# Mutations in a minibinder against a Listeria PadR domain

Target, the N-terminal domain-containing PadR transcription regulator protein from Listeria: MSLKLVILGVLDRHNVHPYDIKRFLKRYKWDYLFQISDAKIYYAFESLEKGGFVEVSEVVENEKTPTKTIYQITEAGRAQIEKELEKVLKKDVHSFKLIYPALLFFNYAEKERLLQLLDERRQRIEKELHQSFEENKHPEGSITAYITQNAIQHLTIDLEWLTSLYQKIQNDELKPQVTYDIEQFFAN

Starting minibinder, 67 residues: ETPEEELEELLKEMREEGPSEEDMYRAFVRFLFKYFGDEDFFDDDDDDEELQEFLRFFERFIRDYRR

In silico complex, binder last:
Amino acid sequence: MSLKLVILGVLDRHNVHPYDIKRFLKRYKWDYLFQISDAKIYYAFESLEKGGFVEVSEVVENEKTPTKTIYQITEAGRAQIEKELEKVLKKDVHSFKLIYPALLFFNYAEKERLLQLLDERRQRIEKELHQSFEENKHPEGSITAYITQNAIQHLTIDLEWLTSLYQKIQNDELKPQVTYDIEQFFAN
Amino acid sequence: ETPEEELEELLKEMREEGPSEEDMYRAFVRFLFKYFGDEDFFDDDDDDEELQEFLRFFERFIRDYRR
Repeated sequence: MSLKLVILGVLDRHNVHPYDIKRFLKRYKWDYLFQISDAKIYYAFESLEKGGFVEVSEVVENEKTPTKTIYQITEAGRAQIEKELEKVLKKDVHSFKLIYPALLFFNYAEKERLLQLLDERRQRIEKELHQSFEENKHPEGSITAYITQNAIQHLTIDLEWLTSLYQKIQNDELKPQVTYDIEQFFAN
Repeated sequence: ETPEEELEELLKEMREEGPSEEDMYRAFVRFLFKYFGDEDFFDDDDDDEELQEFLRFFERFIRDYRR
């Protein structure tokens, strides 16, 4: 999962403390699914700040509560969102779940560029699928053949899903649910 | 000297100064940057075992400190 992308996408809509990112991830159970610790969240903020993509907006100091550092996105950070999305979509196809959080921010990429990235990913899956069929020389009924069959089924499902996703984006059939969710989540 | 010795010194300073949890995380993250650089940790299937040991040590420290 690209934690940098999630942080930038949230900050494009709302200034937050790093712990607010943890709460946002818990909404989708992604903190558990991708094993995102508090240390990893603070690491991502430090990295983004050093890169000039985020900056301190406010330090909230109350005698009754711990000091809170509130961050805001920079213009460079807004431009970086599309680059982070591209990096995720170019990643290895064997860890398919890694793209799910990034796709919440699909509207930050130009439509034609996004379709190209998705098509390139589909082509990589097709290549892996064909290789799996050609290399499946395991004895029938072996545990290795059964594991390979399961991997082929997952790649087939992933390919079908990406083809449907491609068509829905091409036809403007999807709305960017995350921008709505971010504003509703932090409106309270 | 060694990363382990530096981390132990950092944790000792945290106990003595009593900084906020946020400041403790930021100090720990800067220690990690010194030794591991600017890398994405969360989706790397090729996890560095030394990095994971430092994360576990620090998370235990925070848990005990909260008590």

The site centred on a target helix bearing Asp38, Ala39, Tyr42, Tyr43, Glu46 and Ser47, with Thr69 on a nearby strand. The binder's second helix lay along this face, and the acidic loop after it reached the target's Lys4 and Lys91. All structures and mutational effects described here came from computational prediction, and none was measured.

## 1. E22Y/R30K

E22Y/R30K was predicted to bind worse than the starting design and was discarded. Binder Glu22 had rested against target Tyr42 and hydrogen-bonded to Thr69, including its backbone, while binder Arg30 had formed a salt bridge with target Glu46. Lysine retained the positive charge, so exchanging a carboxylate for a bulky ring may have mattered more. The variant could not be placed reliably, leaving its contacts unknown.

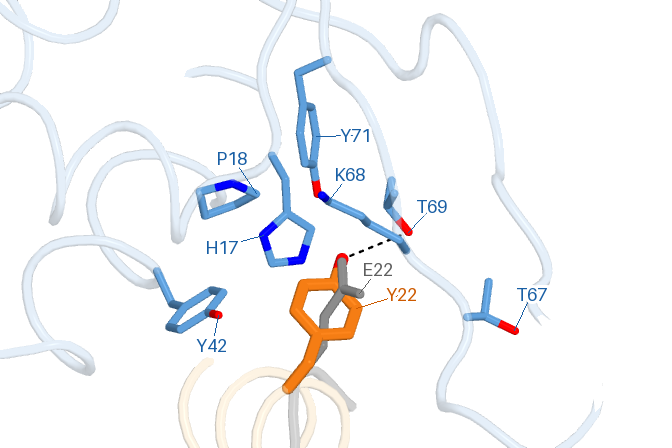
E22Y near target Tyr42 and Thr69, with the old side chain gray, the new one orange and target residues blue. In every panel, a dashed line is a polar contact in that particular model; some don't hold up in repeat predictions, and the text doesn't count them.

## 2. Y25S/D38Y

With Y25S/D38Y, predicted binding was much weaker, and the starting design was retained. Binder Tyr25 had covered target Asp38, Ala39 and Tyr42, a surface that serine is too small to span. The binder's own Asp38, in the loop, had hydrogen-bonded to target Ser47. Either substitution could have been costly, and no dependable binding mode emerged to distinguish them.

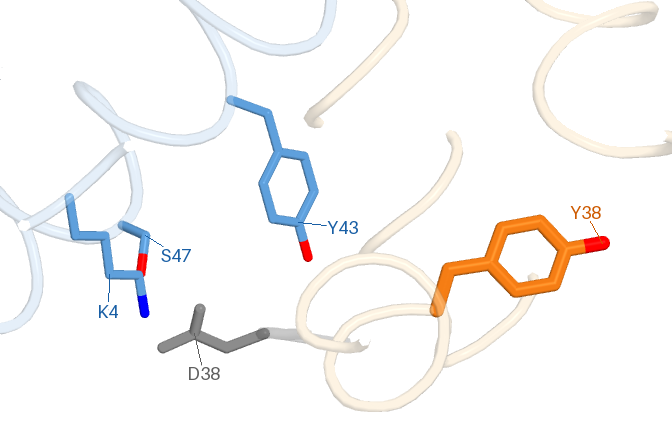
D38Y, overlaid on the earlier pose, beside target Lys4, Tyr43 and Ser47.

## 3. Y25F/V29A/E59L

Y25F/V29A/E59L reduced predicted binding and was not kept. It removed the hydroxyl of binder Tyr25, shortened Val29, which had sat against target Tyr42, Tyr43 and Glu46, and put leucine on the third helix where Glu59 had grazed target Ser37 and Ala39. The resulting pose was uncertain, so no single mutation could be blamed.

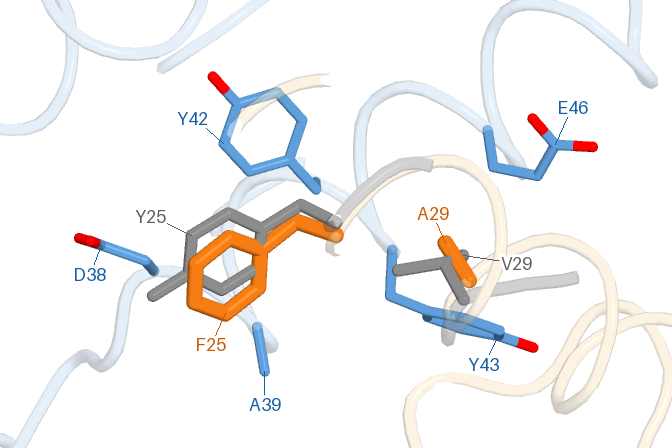
Y25F and V29A facing target Ala39, Tyr42, Tyr43 and Glu46.

## 4. Y25R/E59A

Y25R/E59A was predicted to be very harmful, and the starting design remained the best so far. Although arginine might in principle pair with target Asp38, it lacks the rigid aromatic face that binder Tyr25 had presented to target Ala39 and Tyr42. Binder Glu59 had been only marginally engaged, making loss of the ring the likelier cause, though the variant had no reliable pose to confirm this.

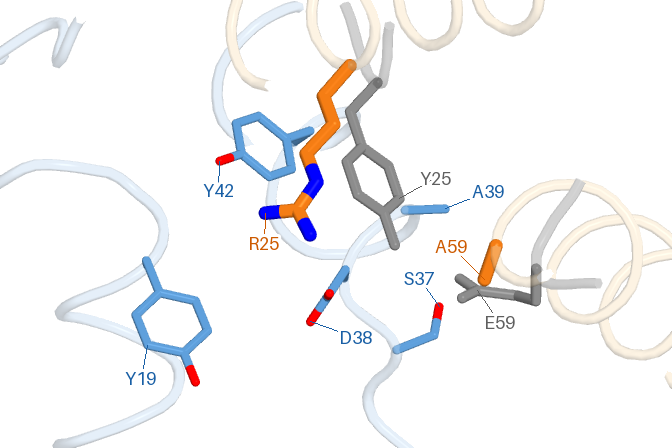
Y25R and E59A near target Ser37, Asp38, Ala39 and Tyr42.

## 5. F42Y/L51M

F42Y/L51M improved predicted binding and became the best design so far. In the binder loop, Phe42 had leaned on target Lys40. Its tyrosine replacement instead lay against target Ser2, Val88 and Lys91, with a backbone-to-backbone hydrogen bond to Met1. Tyrosine plausibly suited this partly polar, partly greasy patch. On the third helix, binder Met51 reached target Tyr43, whereas leucine had made no lasting contact. Either gain could have contributed.

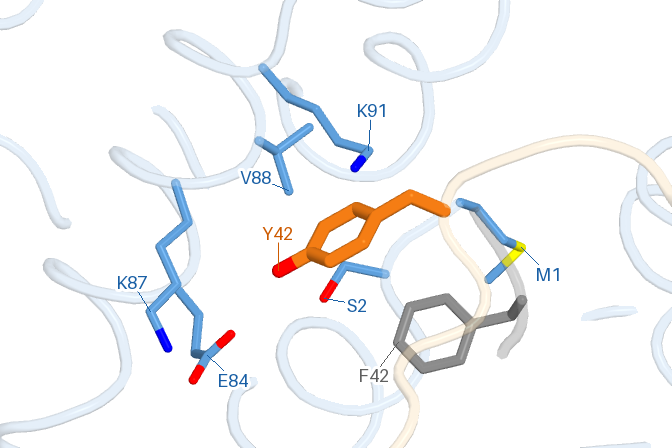
F42Y, with the old binder overlaid on the new pose, near target Met1, Ser2, Val88 and Lys91.

## 6. E22T/V29Y/D43Q

Predicted binding fell sharply with E22T/V29Y/D43Q, which was dropped. Threonine removed the binder carboxylate beside target Lys68 and Thr69, and tyrosine may have crowded the space that binder Val29 had occupied between target Tyr42, Tyr43 and Glu46. Binder Asp43 had only brushed target Lys91 and Leu98. Without a trustworthy pose, these explanations remained tentative.

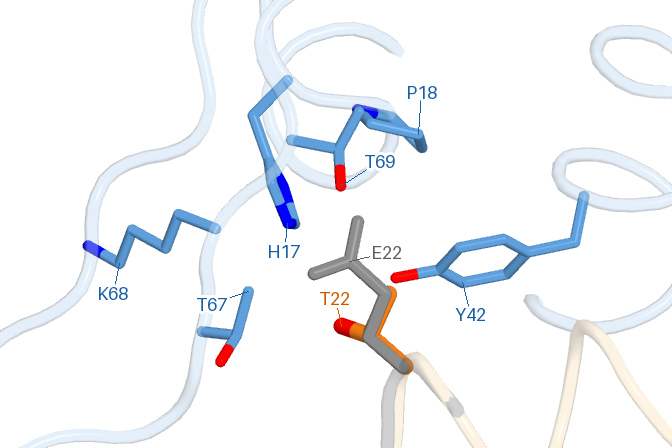
E22T, overlaid on the earlier pose, beside target Tyr42, Lys68 and Thr69.

## 7. V29I/L32V/E39W

V29I/L32V/E39W left predicted binding essentially unchanged and was not adopted. Binder Ile29 kept the valine's contacts and added target Ala39, while Val32 still met target Tyr43. Binder Trp39 also touched Tyr43, but the backbone hydrogen bond from that position disappeared. Elsewhere, binder Glu59 gained a hydrogen bond to target Ser37, and binder Glu21 came near the like-charged target Asp38. Gains and losses may have cancelled.

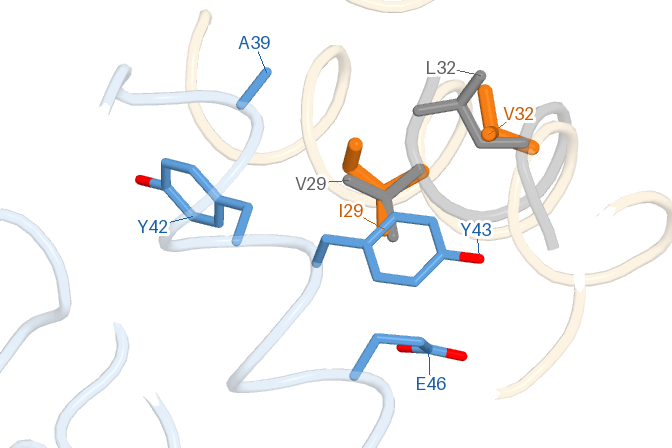
V29I and L32V against target Ala39, Tyr42, Tyr43 and Glu46.

## 8. E22I/L32N/R66E

E22I/L32N/R66E was predicted to bind far worse and was set aside. The isoleucine side chain could not hydrogen-bond to target Thr69 as binder Glu22 had, and asparagine put a polar group where binder Leu32 had met target Tyr43. R66E reversed a charge at the fringe of target Asp38, possibly adding repulsion. All were plausible liabilities, but the modelled placement was too uncertain to separate them.

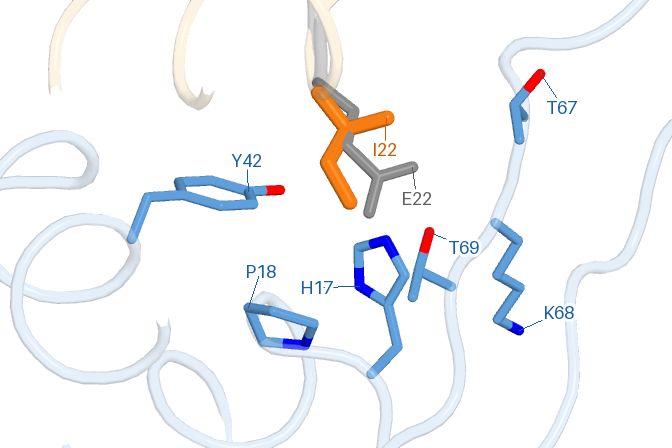
E22I near target His17, Tyr42, Lys68 and Thr69.

## 9. Y25F/F41I

For Y25F/F41I, predicted binding was weaker, so neither mutation was carried forward. Binder Phe25 touched the same target residues as the tyrosine had. In the loop, Phe41 had nestled against target Lys40 and Tyr43 and formed a backbone hydrogen bond with Met1. Ile41 traded these for contact with target Ser47 and a backbone hydrogen bond to Lys4. Binder Glu22 also lost touch with target Lys68. The altered loop seemed the more likely source of the decline.

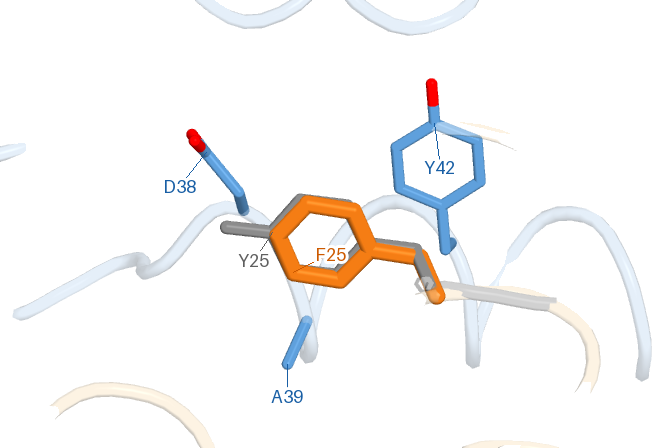
Y25F over target Asp38, Ala39 and Tyr42.

## 10. E22D/F33Y

E22D/F33Y greatly improved predicted binding and became the best design so far. Binder Asp22 preserved the hydrogen bonds to target Thr69, added one to Tyr42 and came into contact with His17, suggesting that a shorter carboxylate fitted this polar corner more closely. Binder Tyr33 retained target Tyr43, Glu46 and Ser47 and extended to Lys50, surroundings compatible with a hydroxyl-tipped ring.

Binder Asp40 also gained hydrogen bonds to target Ser2 and the Leu3 backbone, although binder Arg26 lost its bond to Thr69. Neither mutation was tested alone.

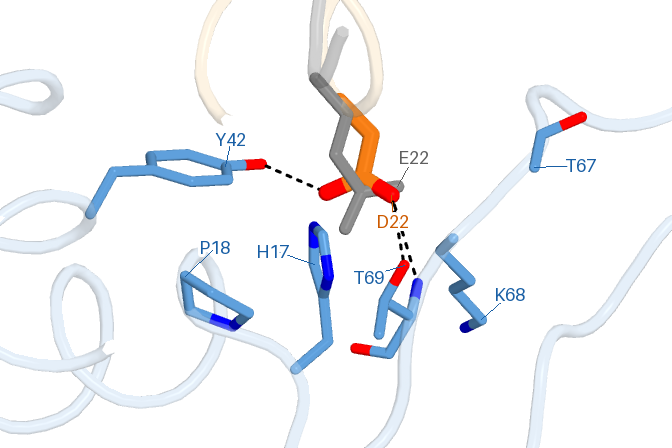
E22D among target His17, Tyr42, Lys68 and Thr69.

## 11. P3R/V29A/L55I

Predicted binding was stronger again with P3R/V29A/L55I, which took over as the best design so far. Binder position 3 stayed clear of the target, and Ile55 met target Ala39 and Lys40 just as leucine had. Binder Ala29 gave up target Tyr43 but kept Tyr42 and Glu46. Meanwhile, binder Phe28 reached target Ala39, the Glu39 backbone bonded to target Tyr43, and Asp40 bonded to the target's Lys4 backbone.

A smaller residue at 29 may have let the helix settle closer. However, V29A had also been part of the less favourable design 3, so any benefit could depend on context.

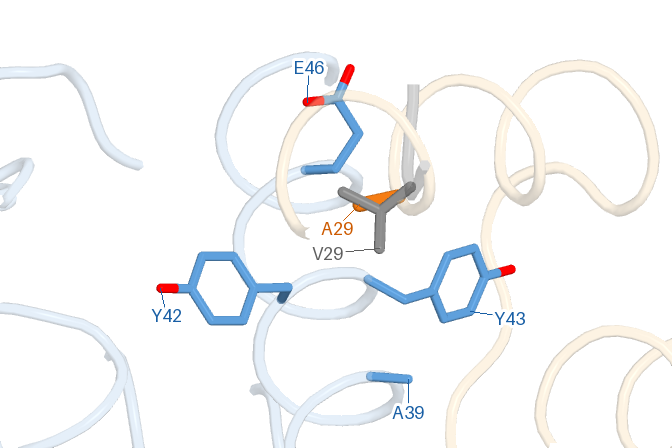
V29A facing target Ala39, Tyr42, Tyr43 and Glu46.

## 12. Y35N/F57I

Y35N/F57I was predicted to be harmless but offered no advantage, and was not kept. Neither binder position engaged the target consistently before or after mutation, which probably explained the tolerance. The hydrogen bond from binder Asp40 to the target's Lys4 backbone was lost without evident cost.

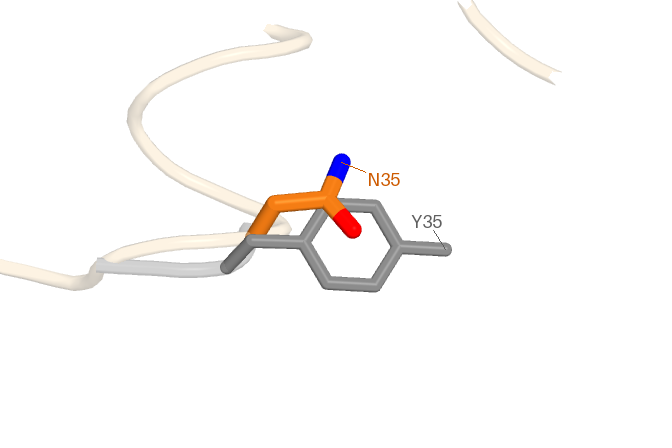
Y35N, with no target residue near enough to be drawn.

## 13. Y33V/D40S

Y33V/D40S was predicted to bind worse and was discarded. Binder Val33 still touched target Tyr43, Glu46 and Ser47 but fell short of Lys50. Ser40 kept none of the aspartate's contacts with target Ser2, Leu3 and Lys4. The binder loop rearranged, with Glu39 leaving target Tyr43 and Phe41 losing its bond to Met1. New contacts from binder Asp38 to target Lys4, and from Phe41 to Lys4 and Ala44, apparently did not compensate.

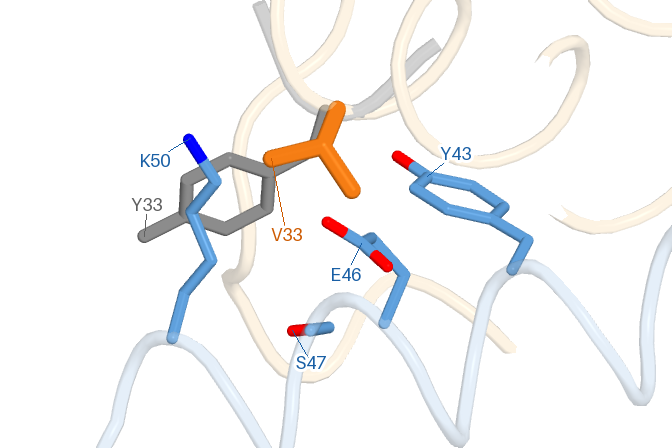
Y33V beside target Tyr43, Glu46, Ser47 and Lys50.

## 14. Y25F/R26L

With Y25F/R26L, predicted binding was about the same, and the best design so far stood. Binder Phe25 again preserved the tyrosine's contacts, suggesting that the hydroxyl was dispensable here. Leu26 stayed on target Tyr42 but lost the arginine's contact with Thr69 and hydrogen bond to Tyr71. Binder Ile55 and Glu59 disengaged from target Ala39, and Ala29 from Glu46. A new hydrogen bond from binder Asp22 to target His17 and a salt bridge from Arg30 to Glu46 may have offset these losses.

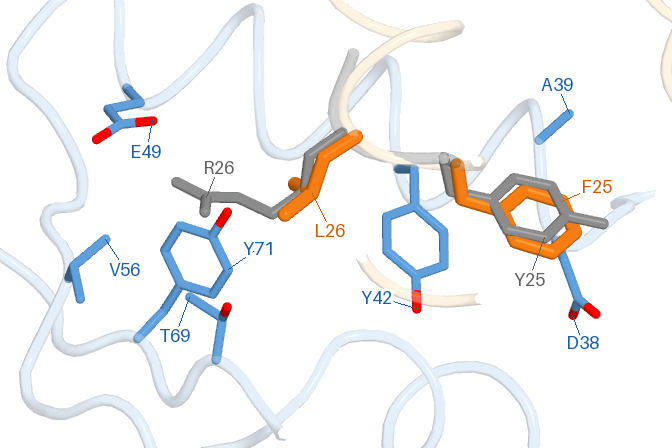
Y25F and R26L near target Asp38, Ala39, Tyr42, Thr69 and Tyr71.

## 15. F36R/F41Y/E59K

F36R/F41Y/E59K strongly reduced predicted binding and was rejected. Binder position 36 remained at the edge of target Tyr43. Tyr41 abandoned the phenylalanine's contacts with target Met1, Leu3, Lys40 and Tyr43 and moved to Ser2, Val88 and Lys91, the patch used by binder Tyr42. That neighbour lost Val88, and binder Asp43 lost target Leu98, suggesting that the loop had slipped. Binder Lys59 also lacked the glutamate's hydrogen bond to the target's Ala39 backbone, so the hydroxyl at 41 could not be singled out.

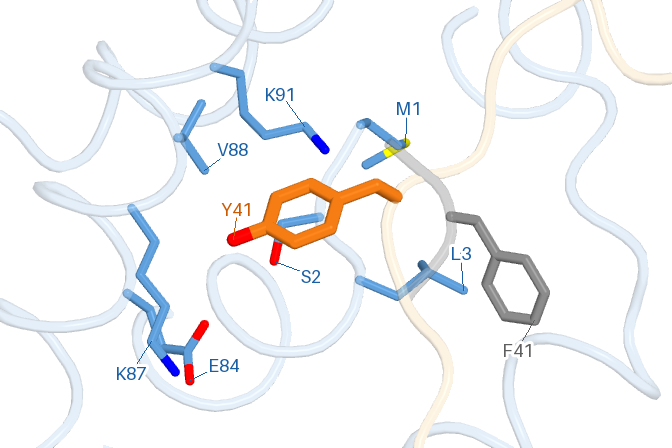
F41Y near target Met1, Ser2, Leu3, Val88 and Lys91.

## The best design and the target's preferences

Design 11 was the best overall. It carried P3R/E22D/V29A/F33Y/F42Y/L51M/L55I and was predicted to bind far better than the starting design, with a confidently modelled interface.

Final sequence: ETREEELEELLKEMREEGPSEDDMYRAFARFLYKYFGDEDFYDDDDDDEEMQEFIRFFERFIRDYRR

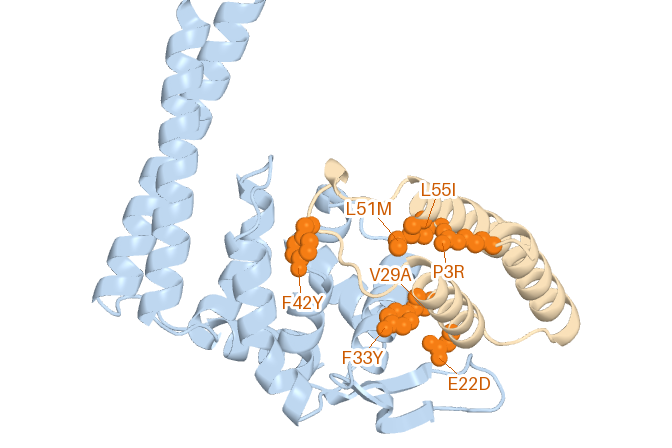
The whole final complex, with the target pale blue, the binder pale orange and side chains that differ from the start as orange spheres.

Because mutations always came in groups, the preferences at individual positions were inferred. Along the binder's second helix, the predictions favoured a short carboxylate at 22 for target Tyr42 and Thr69, and an aromatic ring at 25 over target Ala39 and Tyr42. They also favoured a small or aliphatic residue at 29, a hydrophobic one at 32 against target Tyr43, and tyrosine at 33 reaching target Lys50.

In the binder loop, the predictions favoured Asp40 hydrogen-bonding to the target's N-terminal residues, Phe41 against target Leu3, Lys40 and Tyr43, and Tyr42 against Val88 and Lys91. On the third helix, nonpolar Met51 and Ile55 covered target Tyr43, Ala39 and Lys40, with Glu59 bonding to the Ala39 backbone.

Designs were predicted to bind worse when their mutations included removing the acid at binder position 22, 40 or 59, losing the ring at 25 or 33, placing tyrosine at 29 or asparagine at 32, or replacing Phe41. The predictions thus favoured avoiding those changes and keeping a close-fitting, largely nonpolar surface around the target's Tyr42 and Tyr43, with hydrogen-bonding carboxylates at either end.